# Reading a nanobody interface on lysozyme, mutation by mutation

The residue to watch on this face of lysozyme is a proline. It sits in a loop, followed directly by a phenylalanine and a second proline, and together they give a binder a firm, mostly nonpolar surface. Lysozyme itself is an enzyme that cuts bacterial cell walls. The binder here is a nanobody.

Target, lysozyme: MKNLKDWIKKQEAFKSHPYLDTVGKLTIGWGRNIEDNGISKDEADYLFDNDFARCQRELAPFPWYVNSPQNVQDALMNMCFNLGIGRLLGFRKMIMALTAKDYTKAAIEALDSKWAEQVGQRAKDVALMMRQG

Starting binder: QVQLQESGGGLVQAGGSLRLSCAGSGRTSSVILMAWFRQAPGKEREFVSSIDLVTGATVYRDSVKGRFTIARDNAANAVYLQMNSLKPEDTAVYYCAAIDSDDGARYWGQGTQVTVSS

Predicted starting complex, target first:
């Protein structure tokens, strides 16, 4: 190997999902023992930026997202980050309201959900954001 | 279940045009959006354009605005992507996607190759 980093990565092999190493420690990636070592704030920020960008890409095809005001886009990004795009697309009445550019009704429909019951104040904050706050 | 079939790909010189077609079949009643994505070798699949099947509203990635046009066929469950002023950077496999309203399920075609030569 001409590059030590490449040699180590080849020996560790990449694992995208957690696994137990030979002594039973939760490990991921290029052999990171996350049970004992965790992740740093910088690493968490990197993961966050990737997850944030994923939500943007997942929402990009939808006219009701792209054509909405920034405050509504921020609310939808918050929901997508929390729920994932699949569950978000199940908010049919909210999406109908967004399509009609009725953001007051969209906020009401977002609150009329199991998600809102589960997350409590977060849902109220998001709904307020849709209404321009 | 939705089945998607792309067609219309090929080799074209820079500045040329191609028209991609995507036909949908099967259980399509809950499909709310049809879209085109593309993937160049070694890169992630990226959004190109979409059309809302209820309203007709469209979205384009910035790099294709003014060059590409998405439209649906009057026969429903089919979309076209008219690609004009093609650039070598547009070279990719183009995939048709359908997005279901119930749980966000995404259905993909097998893809059609577009190659733009300089």
């Amino acid at each position: 190997m001409k590059n030590l980093k490449d040699w180590i990565k080849k020996q560790e092999a990449f694992k995208s999902h957690p696994y137990l190493d030979t002594v039973g420690k939760l490990t991921i990636g290029w052999g990171r023992n996350i049970e004992d070592n965790g992740i740093s704030k910088d690493e968490a920020d990197y993961l966050f930026d990737n997850d944030f960008a994923r939500c943007q890409r997942e929402l990009a095809p939808f006219p009701w997202y792209v054509n909405s005001p920034q405050n509504v886009q921020d609310a939808l990004m918050n929901m997508c980050f929390n729920l994932g795009i699949g569950r978000l697309l199940g908010f049919r009445k909210m999406i109908m309201a967004l399509t009609a550019k009725d953001y007051t009704k969209a906020a009401i429909e977002a609150l009329d959900s199991k998600w809102a019951e589960q997350v409590g104040q977060r849902a109220k904050d998001v709904a307020l954001m849709m209404r321009q706050g | 279940q939705v089945q998607l079939q792309e067609s219309g790909g090929g080799l074209v010189q820079a500045g040329g045009s191609l028209r991609l077609s995507c036909a949908g079949s099967g259980r399509t009643s809950s499909v709310i959006l049809m879209a085109w994505f593309r993937q160049a070798p070694g890169k992630e699949r990226e959004f190109v354009s979409s059309i809302d099947l209820v309203t007709g509203a469209t979205v384009y990635r910035d790099s294709v605005k003014g060059r590409f046009t998405i439209a649906r066929d009057n026969a429903a469950n089919a979309v076209y992507l008219q690609m004009n002023s093609l650039k070598p950077e547009d070279t990719a496999v183009y995939y048709c996607a359908a997005i279901d309203s119930d749980d966000g399920a995404r259905y993909w075609g097998q893809g059609t190759q577009v190659t733009v030569s300089s």

Numbering simply runs along each chain, so it won't match the usual antibody schemes.

The key proline is lysozyme's P61, with F62 and P63 after it. In the starting design, the binder's L33 (CDR1) packs on P61 and F62, and its framework F47 packs on A60 and P61. In CDR2, the side chain of S50 packs on P61 and hydrogen-bonds to its backbone, D52 and A57 pack on P63, and V59 packs on P63 and V66. In CDR3, I99 packs on F62, D102 forms a salt bridge with lysozyme's R92, and R106 hydrogen-bonds to the backbone of E58.

All structures here are computed. So are the effects on binding, which are judged from how a structure prediction model scores each interface, with nothing measured.

Each design below is built on the best one so far, which I'll call the baseline.

## S29->D/T55->S

If S29->D/T55->S goes ahead, the baseline is predicted to be outperformed as a binder of lysozyme. This design becomes the new baseline. The contacts don't say why. The binder's residue 29, in CDR1, has no steady contact with lysozyme as serine or as aspartate. Residue 55, in CDR2, only grazes T99 both before and after, and F47 even loses its packing on A60. The two mutations come together, so neither can take the credit.

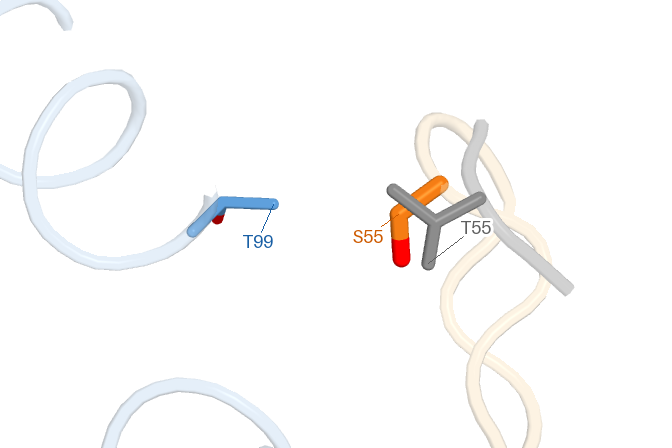
Close-up of T55->S near lysozyme's T99, with the old side chain in gray, the new one in orange and the target's residues in blue. Each close-up shows one of several predicted models, with close polar atoms joined by dashes; the description keeps to bonds found in a majority of the models.

## S50->R/S101->Y

The binder is changed by S50->R/S101->Y, and what is predicted for binding is a large impairment. The baseline stays. Before the change, S50 packs on P61 and hydrogen-bonds to its backbone, while S101 in CDR3 lightly touches L89 and R92. Afterwards the model can't place the binder with any confidence, so the new contacts can't be read. A likely factor is size: arginine is far larger than the serine that sits against P61.

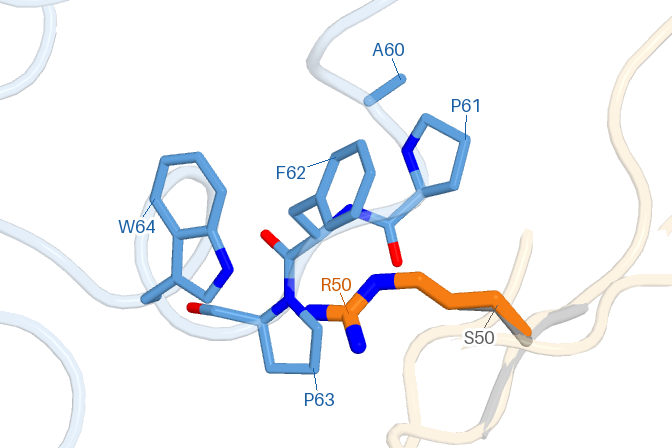
Close-up of S50->R, laid onto the earlier design's pose, with lysozyme's A60, P61, F62, P63 and W64.

## L33->I/I99->L/G104->L

The binder is altered by L33->I/I99->L/G104->L, and its predicted grip on lysozyme is badly loosened. The baseline stays. L33 was packing on P61 and F62, I99 on F62, and G104 was just brushing G86. The placement of the new design is too uncertain to show what replaces those contacts. Leucine and isoleucine are equally nonpolar and equal in size, differing only in shape, so the old contacts alone don't explain so large a drop.

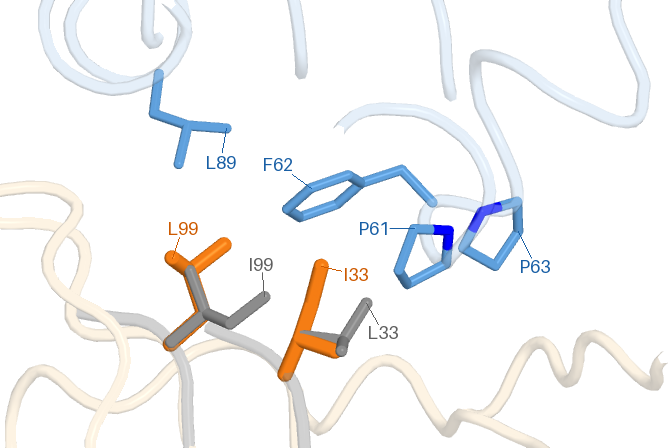
Close-up of L33->I and I99->L, laid onto the earlier design's pose, with lysozyme's P61, F62, P63 and L89.

## V59->Y/I99->Q

If V59->Y/I99->Q goes ahead, the baseline is predicted to be much the better binder of lysozyme, and it stays. V59 packs on P63 and V66, and I99 on F62. With both replaced, no trustworthy placement comes back. Tyrosine is a good deal bulkier than valine, which may be too much for the space beside P63 and V66, though the change at 99 could matter just as much.

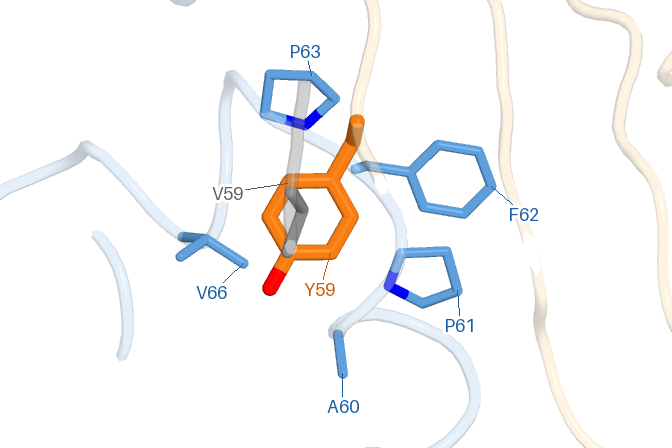
Close-up of V59->Y with lysozyme's A60, P61, F62, P63 and V66.

## S101->G/R106->W

The binder is changed by S101->G/R106->W, and what is predicted for binding is enhancement. This design is the new baseline. S101 was only skimming L89 and R92, whereas G101 makes a hydrogen bond to R92 through its own backbone. R106, by now only grazing E58, gives way to a tryptophan that packs on P61. Flat aromatic rings tend to pack well on proline, which probably helps, but the two changes aren't separated.

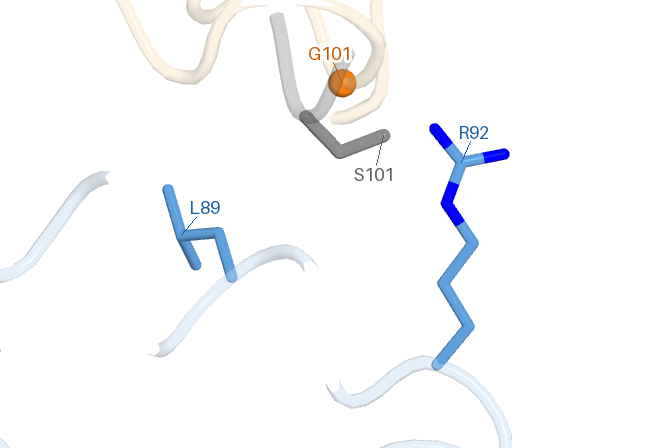
Close-up of S101->G with lysozyme's L89 and R92.

## L33->F/G101->D/G104->T

The binder is altered by L33->F/G101->D/G104->T, and its grip on lysozyme is predicted to stay about as it was. The baseline is kept. F33 holds P61 and F62 and adds P63. D101 keeps the backbone hydrogen bond to R92, and T104 packs on G86 and L89, which G104 only brushed. Elsewhere, F47 regains A60, W106 adds F62 and D103 gains a backbone hydrogen bond to R92, but D52 lets go of P63. More contacts, then, without a predicted gain.

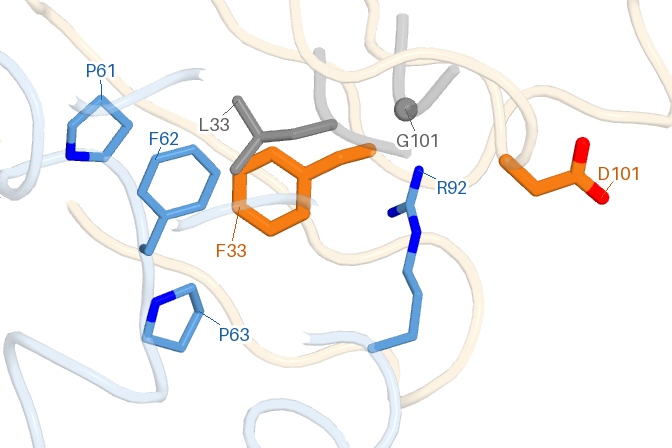
Close-up of L33->F and G101->D with lysozyme's P61, F62, P63 and R92.

## G101->N/D102->Q/W106->I

If G101->N/D102->Q/W106->I goes ahead, the baseline is predicted to be by far the better binder of lysozyme, and it stays. Three CDR3 contacts are at stake: G101's backbone hydrogen bond to R92, D102's salt bridge with R92, and W106's packing on P61. The model no longer settles on a dependable placement. Glutamine has no charge, so it can't replace the salt bridge, which is a plausible part of the loss.

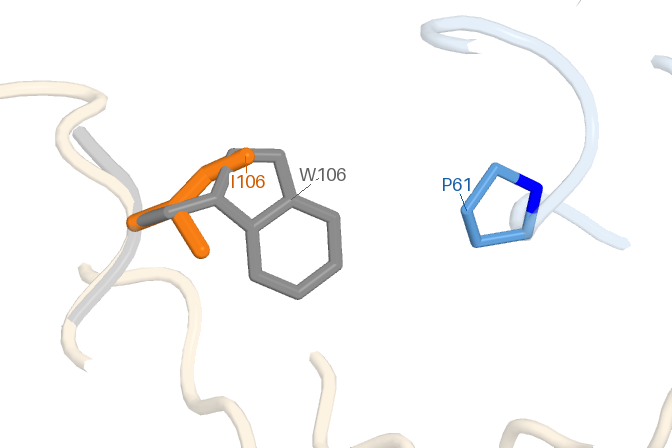
Close-up of W106->I, laid onto the earlier design's pose, with lysozyme's P61.

## L33->G/V54->F

The binder is changed by L33->G/V54->F, and what is predicted for binding is severe impairment. The baseline stays. L33 packs on P61 and F62, while G33 has no steady contact with lysozyme. In CDR2, residue 54 has none either, as valine or as phenylalanine. Glycine has no side chain to fill leucine's place, so the bare spot facing P61 and F62 is the likeliest reason.

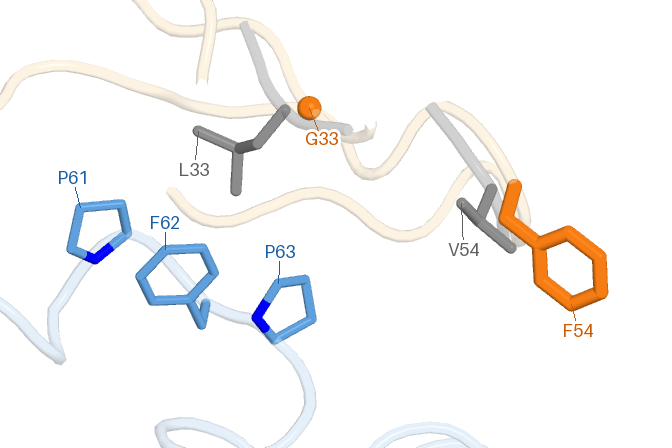
Close-up of L33->G and V54->F with lysozyme's P61, F62 and P63.

## V54->F/G56->D/A105->R

The binder is altered by V54->F/G56->D/A105->R, and its grip on lysozyme is predicted to be tightened. This design becomes the baseline. The contacts explain little of it. F54 now grazes T99, where V54 had no steady contact, and D56 and R105 touch nothing steadily, just like the glycine and alanine before them. The gain belongs to the group, and V54->F also features in the L33->G design, so it isn't enough to rescue a lost leucine.

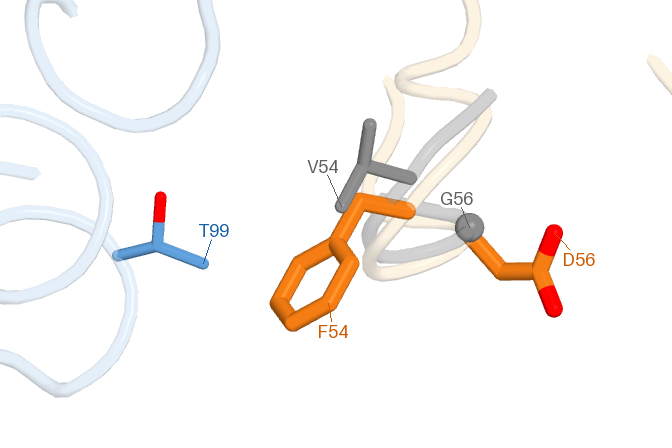
Close-up of V54->F and G56->D with lysozyme's T99.

## S50->I/D52->W

If S50->I/D52->W goes ahead, the baseline is predicted to be far and away the better binder of lysozyme, and it stays. S50 has its packing and hydrogen bond at P61, and D52 packs on P63. Neither replacement can be placed reliably. Isoleucine's side chain can't hydrogen-bond at all, so the link to P61's backbone has no substitute, which may well contribute.

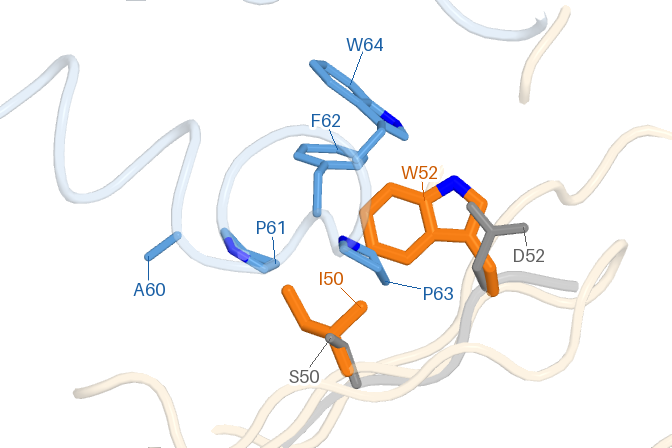
Close-up of D52->W and S50->I, laid onto the earlier design's pose, with lysozyme's A60, P61, F62, P63 and W64.

## I99->V/G104->K

The binder is changed by I99->V/G104->K, and what is predicted for binding is no net effect to speak of. The baseline stays. I99 packs on F62 and L89 by this point, and the shorter V99 keeps only F62. K104 packs on G86 and L89, where G104 merely brushed them. One contact on L89 may be making up for the other.

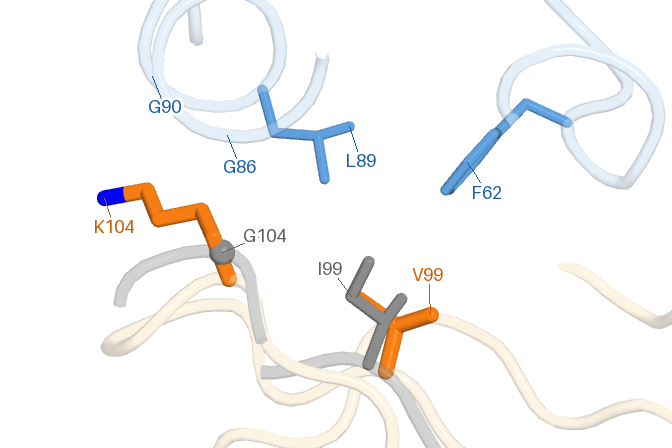
Close-up of G104->K and I99->V with lysozyme's F62, G86, L89 and G90.

## S55->R/D102->N

The binder is altered by S55->R/D102->N, and its predicted grip on lysozyme is heavily loosened. The baseline stays. S55 grazes T99, and D102 holds the salt bridge with R92. The new design has no reliable placement. Asparagine is close to aspartate in size but uncharged, so losing the salt bridge is a reasonable suspect, with the large arginine at 55 as another.

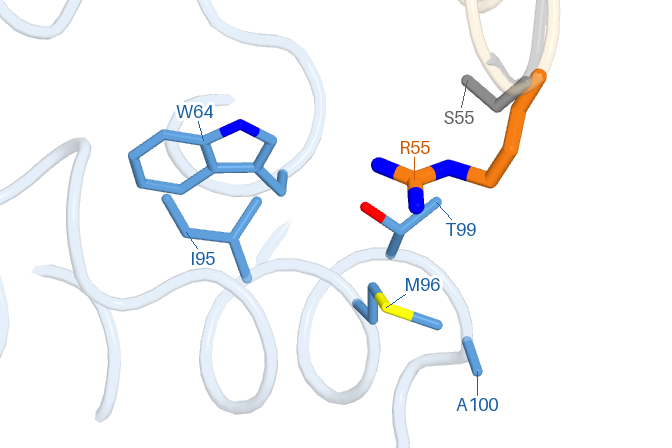
Close-up of S55->R, laid onto the earlier design's pose, with lysozyme's W64, I95, M96, T99 and A100.

## D52->M/F54->E/A57->M

If D52->M/F54->E/A57->M goes ahead, the baseline is predicted to be roughly matched as a binder of lysozyme. It is kept. M52 packs on F62 as well as P63, M57 stays on P63 as A57 did, and the binder's I32 picks up L89. E54 loses the light touch on T99. Methionine is nonpolar and flexible, which probably suits the proline and phenylalanine here, yet the extra packing brings no predicted advantage.

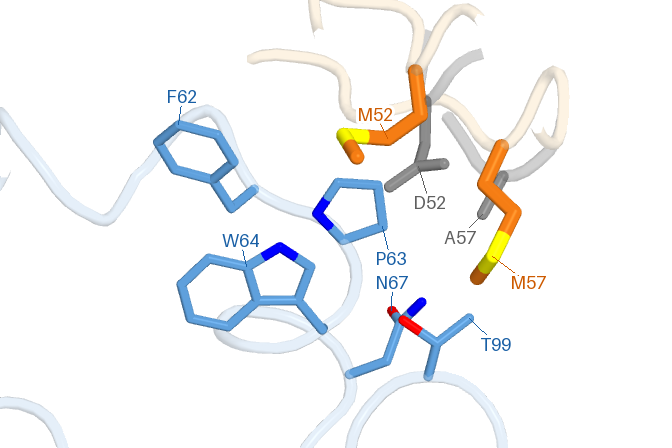
Close-up of D52->M and A57->M with lysozyme's F62, P63, W64, N67 and T99.

## D52->I/V59->K

The binder is changed by D52->I/V59->K, and what is predicted for binding is a large impairment. The baseline stays. D52 packs on P63, and V59 on P63 and V66. What the new residues do is unclear, because the placement can't be trusted. Lysine puts a positive charge against two nonpolar residues, a poor match that may account for some of the fall.

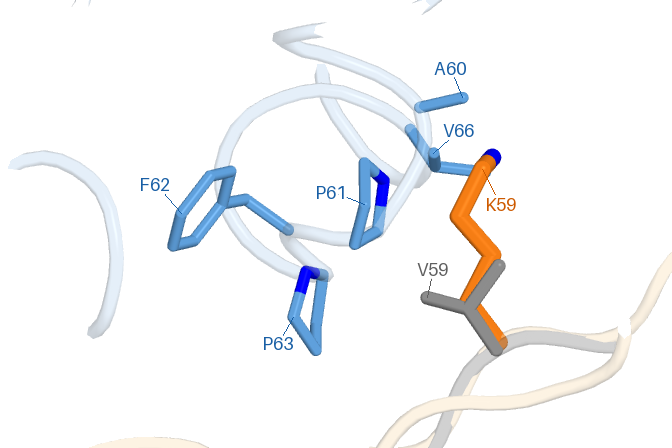
Close-up of V59->K, laid onto the earlier design's pose, with lysozyme's A60, P61, F62, P63 and V66.

## S50->D/I99->F

The binder is altered by S50->D/I99->F, and its predicted grip on lysozyme is greatly loosened. The baseline stays. S50 serves P61 and I99 packs on F62 and L89, but the replacements have no settled position. Aspartate is larger than serine and charged, so it may not fit against P61. Phenylalanine's extra bulk at 99 could also be to blame.

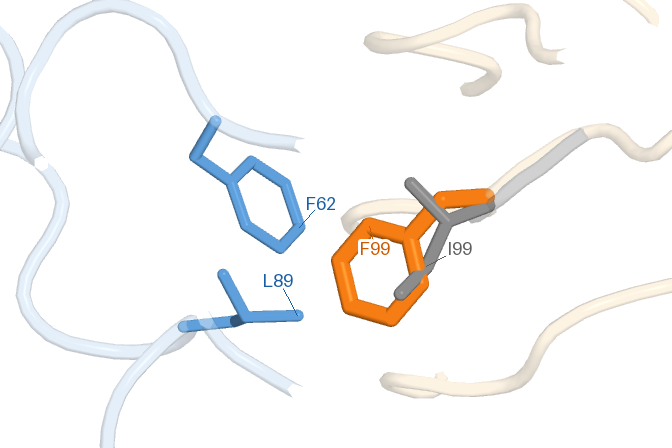
Close-up of I99->F, laid onto the earlier design's pose, with lysozyme's F62 and L89.

## T58->L/V59->W

If T58->L/V59->W goes ahead, the baseline is predicted to be much the better binder of lysozyme, and it stays. T58 only skims P63, while V59 packs on P63 and V66. The model is unsure where the altered binder sits. Tryptophan is far larger than valine, so crowding at 59 is the simplest guess.

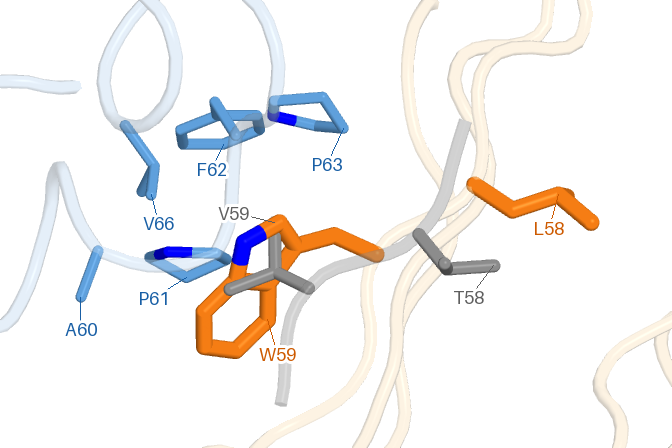
Close-up of V59->W and T58->L with lysozyme's A60, P61, F62, P63 and V66.

## S50->L/S55->N

The binder is changed by S50->L/S55->N, and what is predicted for binding is impairment. The baseline stays. The binder settles in a different pose: L50 packs on lysozyme's R57 instead of P61, and N55 grazes R57 instead of T99. Leucine can't make serine's hydrogen bond to P61, which may be part of why the original placement is given up.

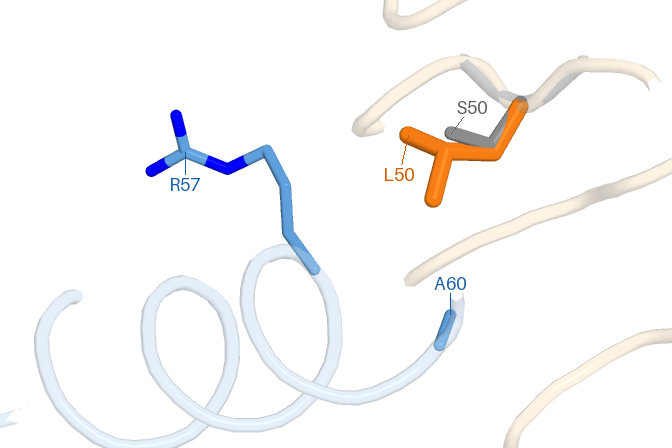
Close-up of S50->L, with the old binder laid onto the new pose, and lysozyme's R57 and A60.

## The best design

The best design is the baseline that includes V54->F/G56->D/A105->R, on top of S29->D/T55->S and S101->G/R106->W. It is predicted to bind far better than the starting design.

Final binder: QVQLQESGGGLVQAGGSLRLSCAGSGRTDSVILMAWFRQAPGKEREFVSSIDLFSDATVYRDSVKGRFTIARDNAANAVYLQMNSLKPEDTAVYYCAAIDGDDGRWYWGQGTQVTVSS

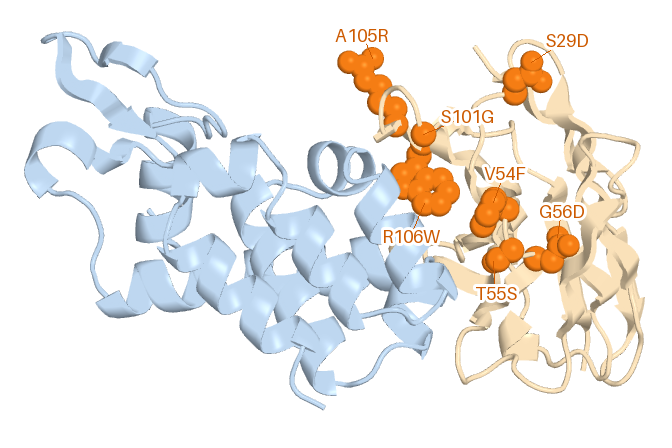
The whole final complex, with lysozyme in pale blue, the binder in pale orange and the side chains that differ from the start as orange spheres.

## What this site wants from a binder

The predictions favor a snug, mostly nonpolar surface over P61, F62 and P63, anchored at R92.

At binder position 50, they favor a small polar serine; every replacement tried is larger and does worse, though always alongside another mutation. Position 33 wants a nonpolar side chain that reaches P61 and F62. Leucine and phenylalanine both serve, glycine looks poor, and isoleucine fails only in company. Position 59 favors valine, with tyrosine, lysine and tryptophan all in losing pairs. At 99, isoleucine and valine hold up, while leucine, glutamine and phenylalanine appear only in losing designs.

Facing R92, keep the aspartate at 102, since both uncharged stand-ins sit in designs that fall far. Glycine at 101 and tryptophan at 106 arrive together in a winning design. Aspartate at 101 is tolerated, but tyrosine and asparagine there, and isoleucine at 106, belong to losing ones.

The edges are more forgiving. Position 52 takes aspartate or methionine, but tryptophan and isoleucine come with losses. Position 57 accepts alanine or methionine, and 104 accepts glycine, threonine or lysine. Small serine is the safer choice at 55. The changes at 29, 54, 56 and 105 accompany gains that their contacts don't explain, so treat them as worth keeping here, not as rules.

Above all, avoid crowding P61 and P63 or giving up the charge that meets R92, and don't count on extra contacts alone to improve the prediction.